Mutations of an antibody Fv against a Pseudomonas gas vesicle protein

The target was a gas vesicle protein from Pseudomonas, or possibly one domain of it. Its site comprised helices and adjoining loops, with basic side chains, an acidic stretch and some nonpolar surface. All structures and binding outcomes described here were predicted by computation, and none was measured in an assay.

Target sequence: MVWHGRQTDWLLQRLVQLVNNTELEFGITLTVDAGLISGQLISGKHYFKTMAEAFGGGSADETQEIRDAFKSLWLDEDEGGSPPVQFIHLKNARFFIGGQLEPHGVLWRGTIASVTGFNLGELVA

Starting design: VH: QVQLVQSGAEVKKPGSSVKVSCKASGYTVRNFPQHWVRQAPGQGLEWIGYILLDYGLLEYNQKFKDKATITADESTNTAYMELSSLRSEDTAVYYCARSKQEIRYWGQGTLVTVSS VL: DIQMTQSPSTLSASVGDRVTITCSASSSVNFAHWYQQKPGKAPKLLIYTTDYLRSGVPARFSGSGSGTEFTLTISSLQPDDFATYYCHQAKSFPWTFGQGTKVEVK

Predicted complex (target, then binder):
Amino acid sequence: MVWHGRQTDWLLQRLVQLVNNTELEFGITLTVDAGLISGQLISGKHYFKTMAEAFGGGSADETQEIRDAFKSLWLDEDEGGSPPVQFIHLKNARFFIGGQLEPHGVLWRGTIASVTGFNLGELVA
Amino acid sequence: QVQLVQSGAEVKKPGSSVKVSCKASGYTVRNFPQHWVRQAPGQGLEWIGYILLDYGLLEYNQKFKDKATITADESTNTAYMELSSLRSEDTAVYYCARSKQEIRYWGQGTLVTVSS
Amino acid sequence: DIQMTQSPSTLSASVGDRVTITCSASSSVNFAHWYQQKPGKAPKLLIYTTDYLRSGVPARFSGSGSGTEFTLTISSLQPDDFATYYCHQAKSFPWTFGQGTKVEVK
Repeated sequence: MVWHGRQTDWLLQRLVQLVNNTELEFGITLTVDAGLISGQLISGKHYFKTMAEAFGGGSADETQEIRDAFKSLWLDEDEGGSPPVQFIHLKNARFFIGGQLEPHGVLWRGTIASVTGFNLGELVA
Repeated sequence: QVQLVQSGAEVKKPGSSVKVSCKASGYTVRNFPQHWVRQAPGQGLEWIGYILLDYGLLEYNQKFKDKATITADESTNTAYMELSSLRSEDTAVYYCARSKQEIRYWGQGTLVTVSS
Repeated sequence: DIQMTQSPSTLSASVGDRVTITCSASSSVNFAHWYQQKPGKAPKLLIYTTDYLRSGVPARFSGSGSGTEFTLTISSLQPDDFATYYCHQAKSFPWTFGQGTKVEVK
């Protein structure tokens, strides 16, 4: 018996696909093992570009080499049929753990399979 | 390999309508945004609208809202755009296109000529 | 609507020149995308997400910018680069293109 063994939220997969195929962004809160994580759902392209810029911090030549290295990790894929999305990316992501929301947002990447629930909208302190 | 093949050039009289087809291969038309873009002779590019069947999304540039009707047929993997009440100002090359965030694939274009 | 305004509208240049085209958005956008179009042909994507080259695009092309100001640069113009260039925003509907910049032989 071939069984896929994992529970992956098809609606969340479709939302991730939507932001990957458009420039739409929207607030979302995810339930994960560590608690809740709240932020703006963004595309993988947006995540990698923002991550490369964050390593730069400034305009020094040495940081430009690091930015270029991260930029080169993004593969320019022209695909007709895409495999199911597996990863989800947030910007301004903040964990809510033990009744406290982290004061500063970060970039966050996780697997869709690790999300046990979600709602639209960001948490407000 | 992704390919978009459009129907051939059309010569139309004012007041008539035309339906341009865009046959997709190398991907499923339902899964990606399908756009229409026009280019009048000697002019720039104007976005007409798009359809994303998988999400039931259909958006038009307000300029073309009463002019263009965008549809898609999953069974033939083909997108369509119909232009109604044609006027000489509608003479242009009409491109279909597929995007992710940015447009990556363009059809060859369909010249629609409206002769007064 | 977000208006994309390119400068210049026409640019005369010689082979080997450094060419710079600017694109100004009327309000903030996430990225600019750049297309090249030759007469009688469909546009081709050159640069996406502001500064990523599409596979197969020569390294002499580069992009930069953020917010409302974006730039396409050709470091050493080649004969194949005489064409019209368009910038594009896809953040807000309607999607809008710049009016185009024709790069022609001086």

Residues were numbered sequentially along each chain, not by an antibody scheme; those marked heavy or light belong to the binder. At the start, heavy CDR-H2 lay against target Arg14 and Leu18, while CDR-H3 reached target Val19 to Glu23, Lys45, Asp76 and Asp78. The light chain met target Glu23, His46, Lys49, Lys71 and Trp74, among others. Each variant was compared with the working design, the best obtained up to that point.

(1) The variant with heavy p.Tyr105Arg (CDR-H3) and light p.Thr49Asp (CDR-L2) likely engaged the target less well. Heavy Tyr105 had rested against and hydrogen-bonded to target Asp78; arginine held no stable contact despite its complementary charge, and heavy Arg104 lost its salt bridge to Asp78. Light position 49 exchanged packing on target Lys49 for a backbone hydrogen bond to it and a salt bridge with target Lys45. Losses at Asp78 may have outweighed these gains, and neither mutation was kept.

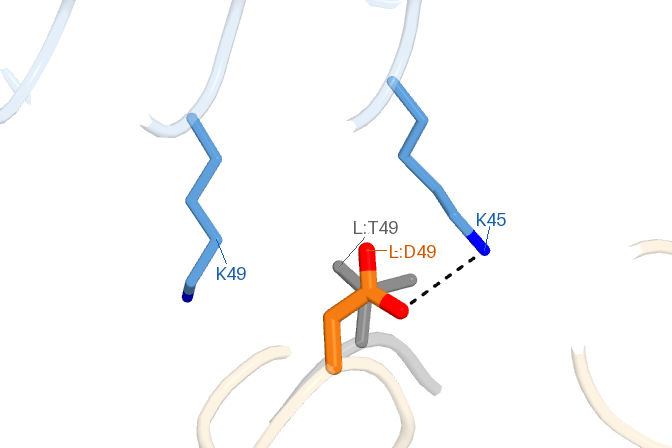
Light p.Thr49Asp beside target Lys45 and Lys49, with the old side chain gray, the new one orange and target residues blue. Here and below, any dashes link polar atoms that lie close in one sampled model; the text follows the consensus of the predictions, so the two can differ.

(2) Applied together, heavy p.Leu57Ile (CDR-H2) and heavy p.Lys100His (CDR-H3) were predicted to be severely detrimental to binding. Heavy Leu57 had only grazed target Leu18, and heavy Lys100 had lain loosely by target Asn20 to Thr22 and Glu77. The variant could not be placed reliably on the target, leaving no new contacts to interpret, and was dropped.

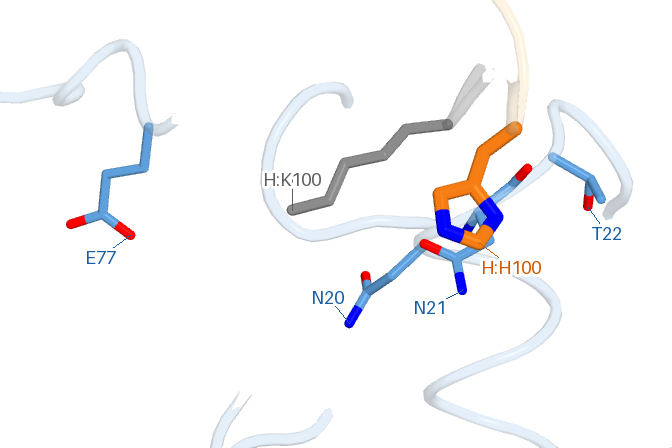
Heavy p.Lys100His laid onto the earlier design's pose, with target Asn20, Asn21, Thr22 and Glu77.

(3) What heavy p.Lys100Ile (CDR-H3) produced was far weaker predicted binding. No dependable complex emerged, and the lysine was retained. Its slight contacts did not explain so large a loss, but a flexible, positive side chain near target Glu77 may suit this position better than a branched, nonpolar one. The result also suggested that position 100 could account for the preceding loss.

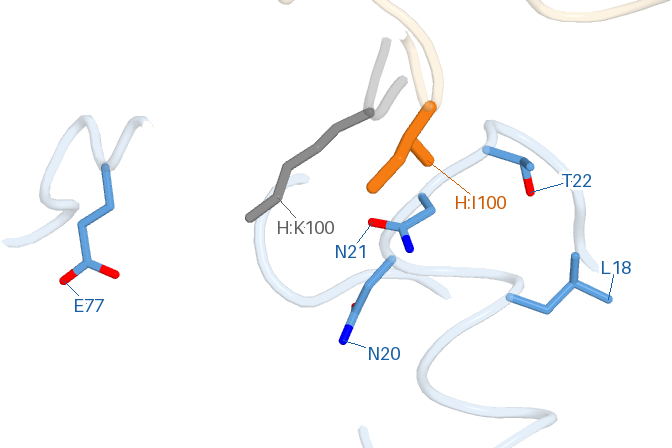
Heavy p.Lys100Ile laid onto the earlier design's pose, with target Leu18, Asn20 to Thr22 and Glu77.

(4) With heavy p.Asn31Asp (CDR-H1) and heavy p.Tyr55Phe (CDR-H2), engagement with the target likely intensified. Heavy position 31 only brushed target Asn21, before and after. Heavy Phe55 stayed against target Arg14 and Leu18 but lacked the tyrosine's hydrogen bond to the Arg14 backbone, and heavy Arg104 lost its salt bridge to target Asp78. A less polar ring may fit beside the leucine, although the contacts did not explain the gain and neither mutation was isolated. This variant became the working design.

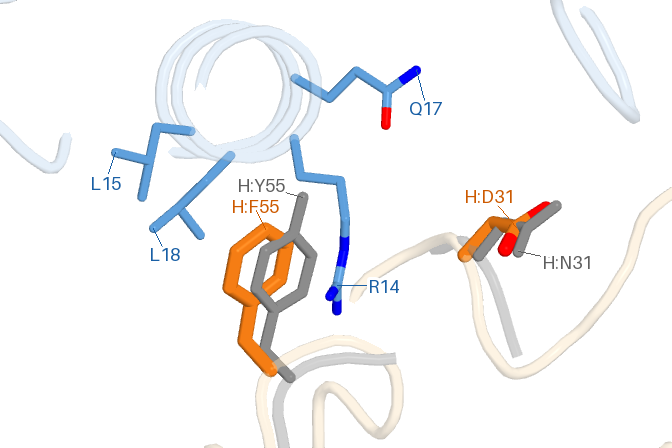
Heavy p.Tyr55Phe and p.Asn31Asp, with target Arg14, Leu15, Gln17 and Leu18.

(5) Combining heavy p.Leu57Ile (CDR-H2) with light p.Phe31Asn (CDR-L1) was predicted to be detrimental to binding. Heavy position 57 lost its faint contact with target Leu18 and Leu24. Light Phe31 had covered target Glu23, His46 and Lys49, whereas asparagine only hydrogen-bonded to Lys49, and light Ala90 came away from Glu23. New hydrogen bonds from heavy Gln101 and light Thr49 to target Lys45 apparently did not compensate for the lost packing. The pair was set aside.

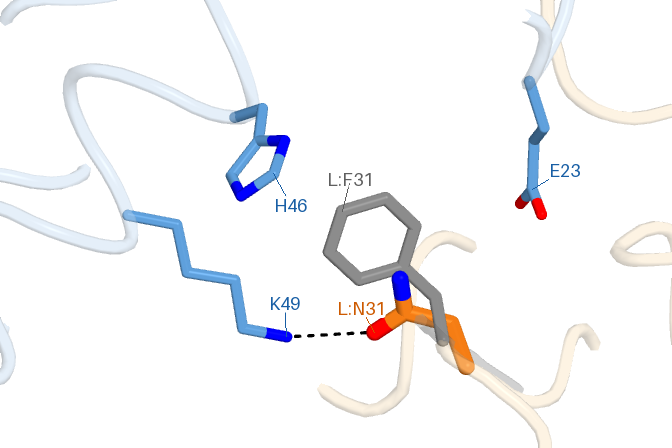
Light p.Phe31Asn with target Glu23, His46 and Lys49.

(6) Heavy p.Pro33Thr (CDR-H1) with light p.Tyr48Pro (framework) produced weaker predicted binding. Either residue at heavy position 33 merely skimmed target Asn21 and Thr22. Light Tyr48 had lain against target Lys45 and Asp76, but proline made no lasting contact, and nearby light Asp51 and Tyr52 lost contacts with target Lys71. Removing the ring and constraining the backbone may have unsettled CDR-L2, although heavy Phe32 also left target Asn21. Neither mutation was kept.

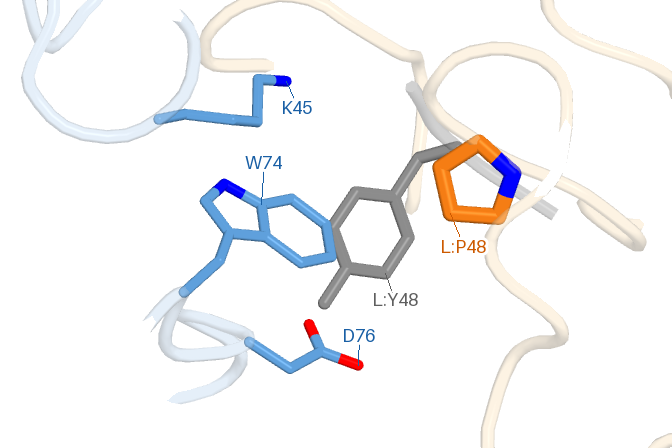
Light p.Tyr48Pro with target Lys45, Trp74 and Asp76.

(7) Engagement likely faded in the variant carrying heavy p.Asp31Ala (CDR-H1) and heavy p.Asp54Ile (CDR-H2). Heavy position 31 remained marginal beside target Asn21. Heavy Asp54 had formed a salt bridge and a backbone hydrogen bond with target Arg14, while isoleucine only leaned on it. Leaving the arginine without its acidic partner was the more plausible cause, and both aspartates stayed.

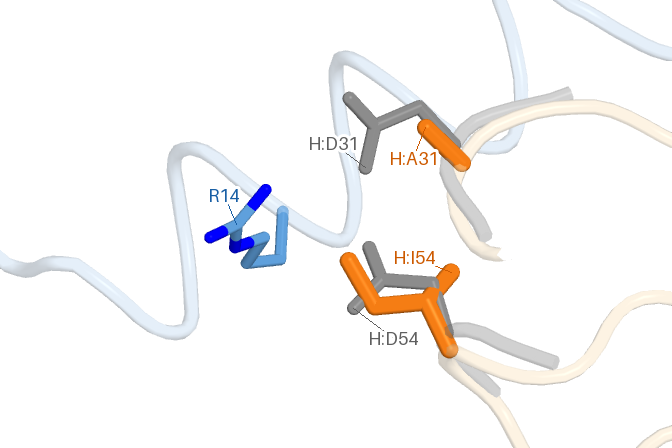
Heavy p.Asp54Ile and p.Asp31Ala, with target Arg14.

(8) Applied to this binder, heavy p.Leu52Phe (CDR-H2) was predicted to be roughly neutral for binding. The leucine had scarcely reached target Leu18; the larger ring settled against target Leu18, Asn21 and Thr22, and heavy Phe55 gained contact with target Gln17. The added packing brought no evident benefit, perhaps because much of that surface was polar, and the mutation was not adopted.

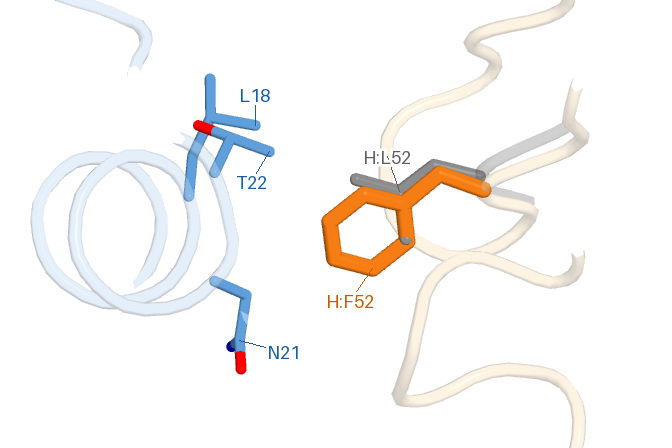
Heavy p.Leu52Phe with target Leu18, Asn21 and Thr22.

(9) What heavy p.Tyr27Arg (CDR-H1) and heavy p.Lys100Arg (CDR-H3) produced was essentially unaltered predicted binding. Heavy position 27 went from resting on target Gly80 to skirting that loop. Unlike the loosely engaged lysine, heavy Arg100 formed salt bridges with target Asp76 and Glu77 and hydrogen-bonded to the Glu77 backbone; heavy Arg104 also regained target Asp78. The result fitted a preference for a long, basic residue at position 100, though gains and losses may have cancelled. The working design was unchanged.

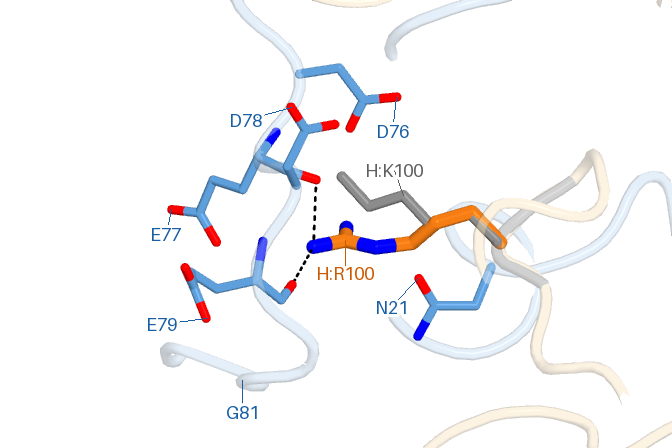
Heavy p.Lys100Arg with target Asn21, Asp76 to Glu79 and Gly81.

(10) The heavy p.Val29Ile (CDR-H1) variant's engagement with the target likely remained steady. Neither side chain made persistent contact with the target, so an extra methylene group presumably had little to act on. Valine was retained.

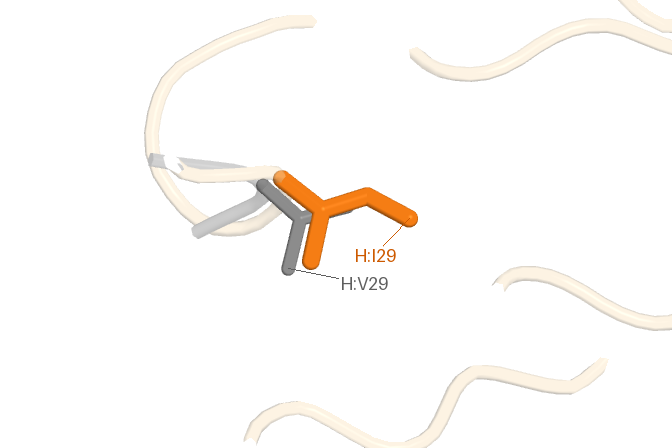
Heavy p.Val29Ile, with no target residue close enough to be drawn.

(11) Heavy p.Phe55Lys (CDR-H2) was predicted to be highly detrimental to binding. The phenylalanine had lain across target Arg14 and Leu18, and with lysine no trustworthy binding arrangement was found. The mutation probably removed a flat packing surface, which tyrosine had also supplied, while bringing a positive charge beside the arginine. It was discarded.

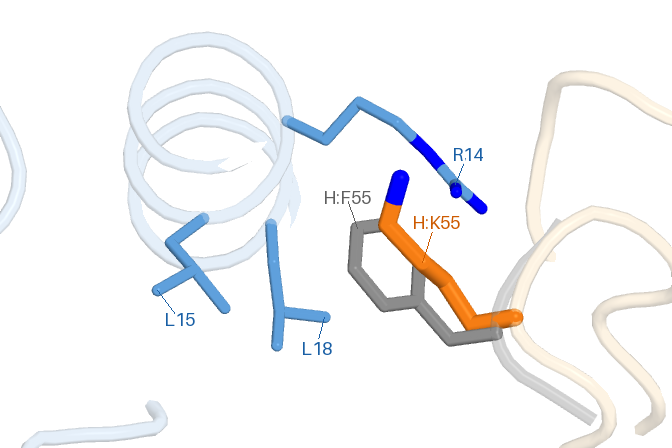
Heavy p.Phe55Lys laid onto the earlier design's pose, with target Arg14, Leu15 and Leu18.

(12) Heavy p.Ser99His with heavy p.Gln101Leu, both in CDR-H3, gave far weaker predicted binding. Heavy Ser99 had been only marginally near target Asn21, but heavy Gln101 had hydrogen-bonded to target Ser43 and the backbone of target Val19 and Thr22. The variant's position on the target was uncertain. A leucine side chain cannot make such bonds, although the bulkier histidine could also have disturbed the loop. Both mutations were dropped.

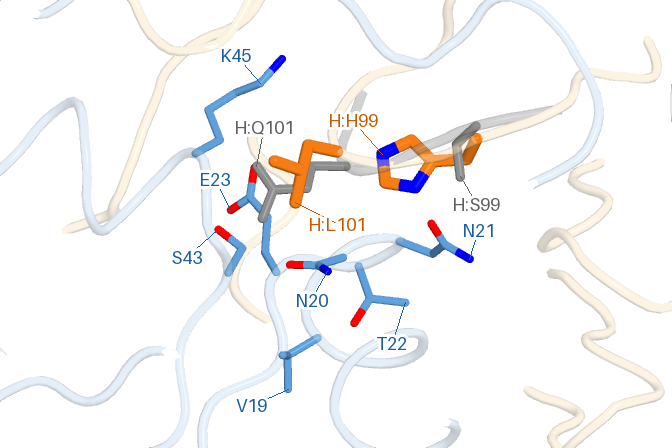
Heavy p.Gln101Leu and p.Ser99His, with target Val19 to Glu23, Ser43 and Lys45.

(13) The light p.Trp95His (CDR-L3) variant's engagement with the target likely strengthened. Neither residue had a sustained target contact, so the contacts offered no explanation. This part of CDR-L3 commonly lies where the heavy and light chains meet, and a smaller ring may have helped indirectly. The mutation entered the working design.

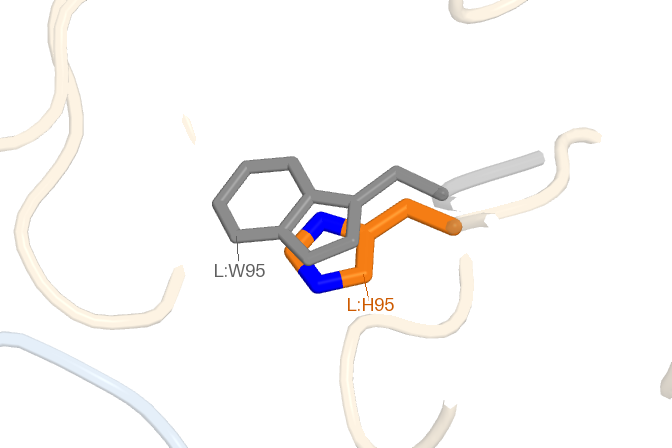
Light p.Trp95His, with no target residue close enough to be drawn.

(14) Applied to this binder, heavy p.Leu53Thr (CDR-H2) was predicted to be about neutral for binding. Although next to heavy Asp54, neither leucine nor the smaller, polar threonine engaged the target steadily, which probably explained the tolerance. The mutation was not carried forward.

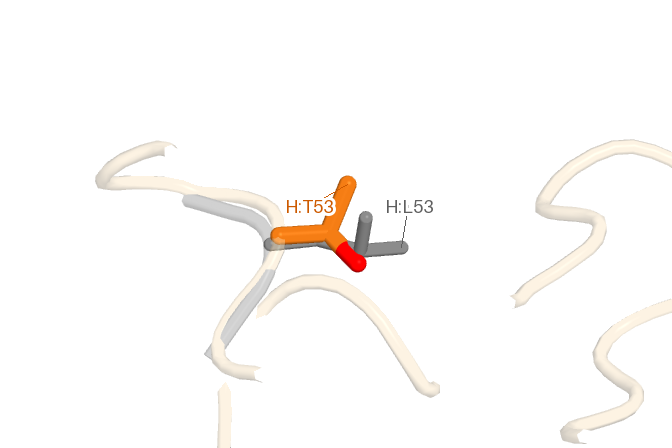
Heavy p.Leu53Thr, with no target residue close enough to be drawn.

(15) What heavy p.Phe32Leu (CDR-H1) and light p.Tyr52Phe (CDR-L2) produced was tighter predicted binding. Heavy Leu32 preserved the contact with target Asn21. Light Tyr52 had by then rested only on target Lys71, whereas phenylalanine also reached target Lys49 and Trp74, whose hydrocarbon portions suit a nonpolar ring. Heavy Arg98 gained a salt bridge to target Glu77, and heavy Lys100 met Glu77 and formed a backbone-to-backbone hydrogen bond with target Thr22, while heavy Arg104 and Tyr105 stopped packing against target Asp78. Neither mutation could be credited alone, and both joined the working design.

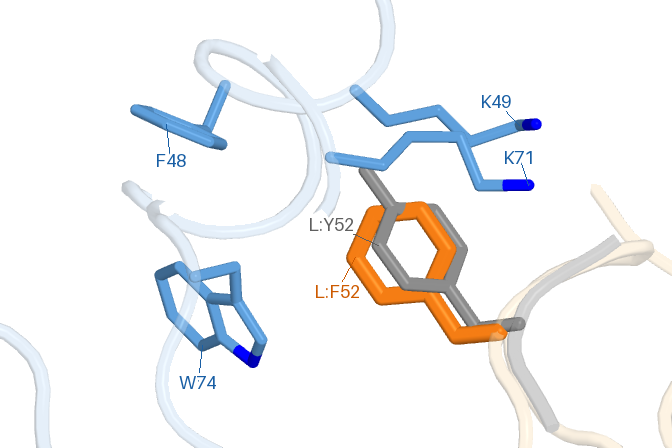
Light p.Tyr52Phe with target Phe48, Lys49, Lys71 and Trp74.

(16) With heavy p.Gln101Glu (CDR-H3) and light p.Phe31Thr (CDR-L1), engagement likely faded. Heavy Glu101 gained a salt bridge with target Lys45 and a hydrogen bond to target His46, but lost the glutamine's bonds to target Val19, Thr22 and Ser43. Light Thr31 kept the ring's contact with target Lys49 but not His46, and heavy Arg98 and Lys100 left target Glu77. Glutamate lacks the amide's hydrogen-bond donor, which may have let CDR-H3 shift, though the smaller light-chain residue could share responsibility. The pair was not kept.

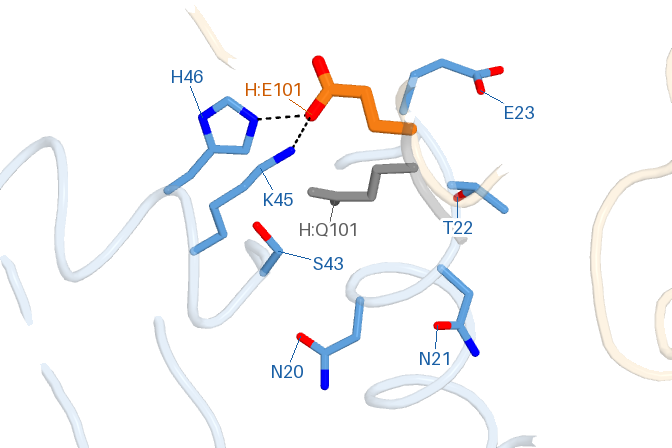
Heavy p.Gln101Glu with target Asn20 to Glu23, Ser43, Lys45 and His46.

(17) Together, heavy p.Arg104Leu (CDR-H3) and light p.Phe31Val (CDR-L1) were predicted to be severely detrimental to binding. Heavy Arg104, although close to the like charge of target Lys45, had formed salt bridges with target Asp76, Glu77 and Asp78, and light Phe31 had covered target His46 and Lys49. No credible complex was obtained. The other variants lacking light Phe31 had lost less, so removing the positive charge at the acidic loop was probably the larger factor. Neither mutation was adopted.

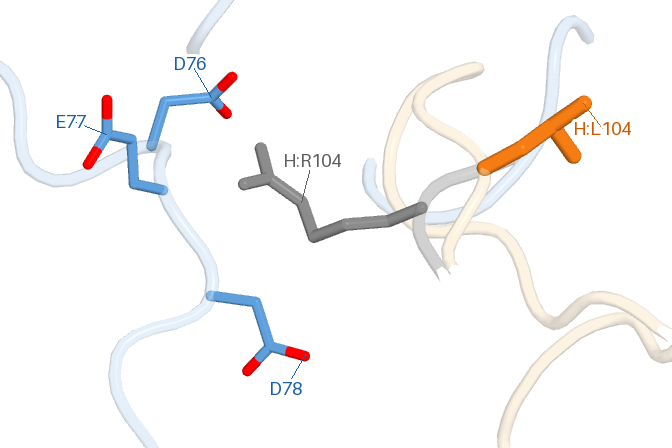
Heavy p.Arg104Leu with target Asp76, Glu77 and Asp78.

The best design overall was variant 15, which carried heavy p.Asn31Asp, p.Phe32Leu and p.Tyr55Phe with light p.Tyr52Phe and p.Trp95His. It was predicted to bind far better than the starting design, and its interface was modelled with confidence.

Final design: VH: QVQLVQSGAEVKKPGSSVKVSCKASGYTVRDLPQHWVRQAPGQGLEWIGYILLDFGLLEYNQKFKDKATITADESTNTAYMELSSLRSEDTAVYYCARSKQEIRYWGQGTLVTVSS VL: DIQMTQSPSTLSASVGDRVTITCSASSSVNFAHWYQQKPGKAPKLLIYTTDFLRSGVPARFSGSGSGTEFTLTISSLQPDDFATYYCHQAKSFPHTFGQGTKVEVK

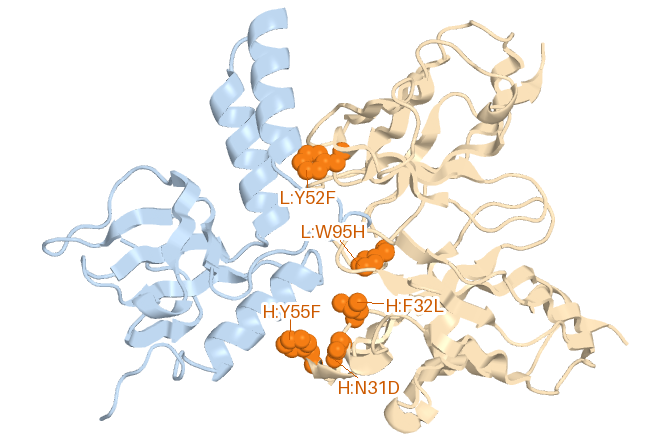
The whole final complex, with the target pale blue, the binder pale orange and side chains that differ from the start shown as orange spheres.

The predictions favored a CDR-H3 with glutamine at heavy 101, hydrogen-bonded to target Val19, Thr22 and Ser43, and basic residues at heavy 100 and 104 facing the acidic loop of target Asp76 to Asp78. In CDR-H2 they favored an acid at heavy 54 for target Arg14 and an aromatic ring at heavy 55 over Arg14 and Leu18. The preferred light chain set rings at positions 31, 48 and 52 against target Lys45, His46, Lys49, Lys71 and Trp74, with light Asp51 pairing with Lys49 and Lys71. Histidine was preferred to tryptophan at light 95, apparently for indirect reasons.

The predictions argued against isoleucine at heavy 100 and lysine at heavy 55. Less directly, because the evidence came from paired mutations, they disfavored leucine at heavy 101 or 104, loss of the acid at heavy 54, and replacement of the rings at light 31, light 48 or heavy 105. Additional salt bridges or packing did not reliably improve predicted binding, particularly when established contacts were surrendered for them.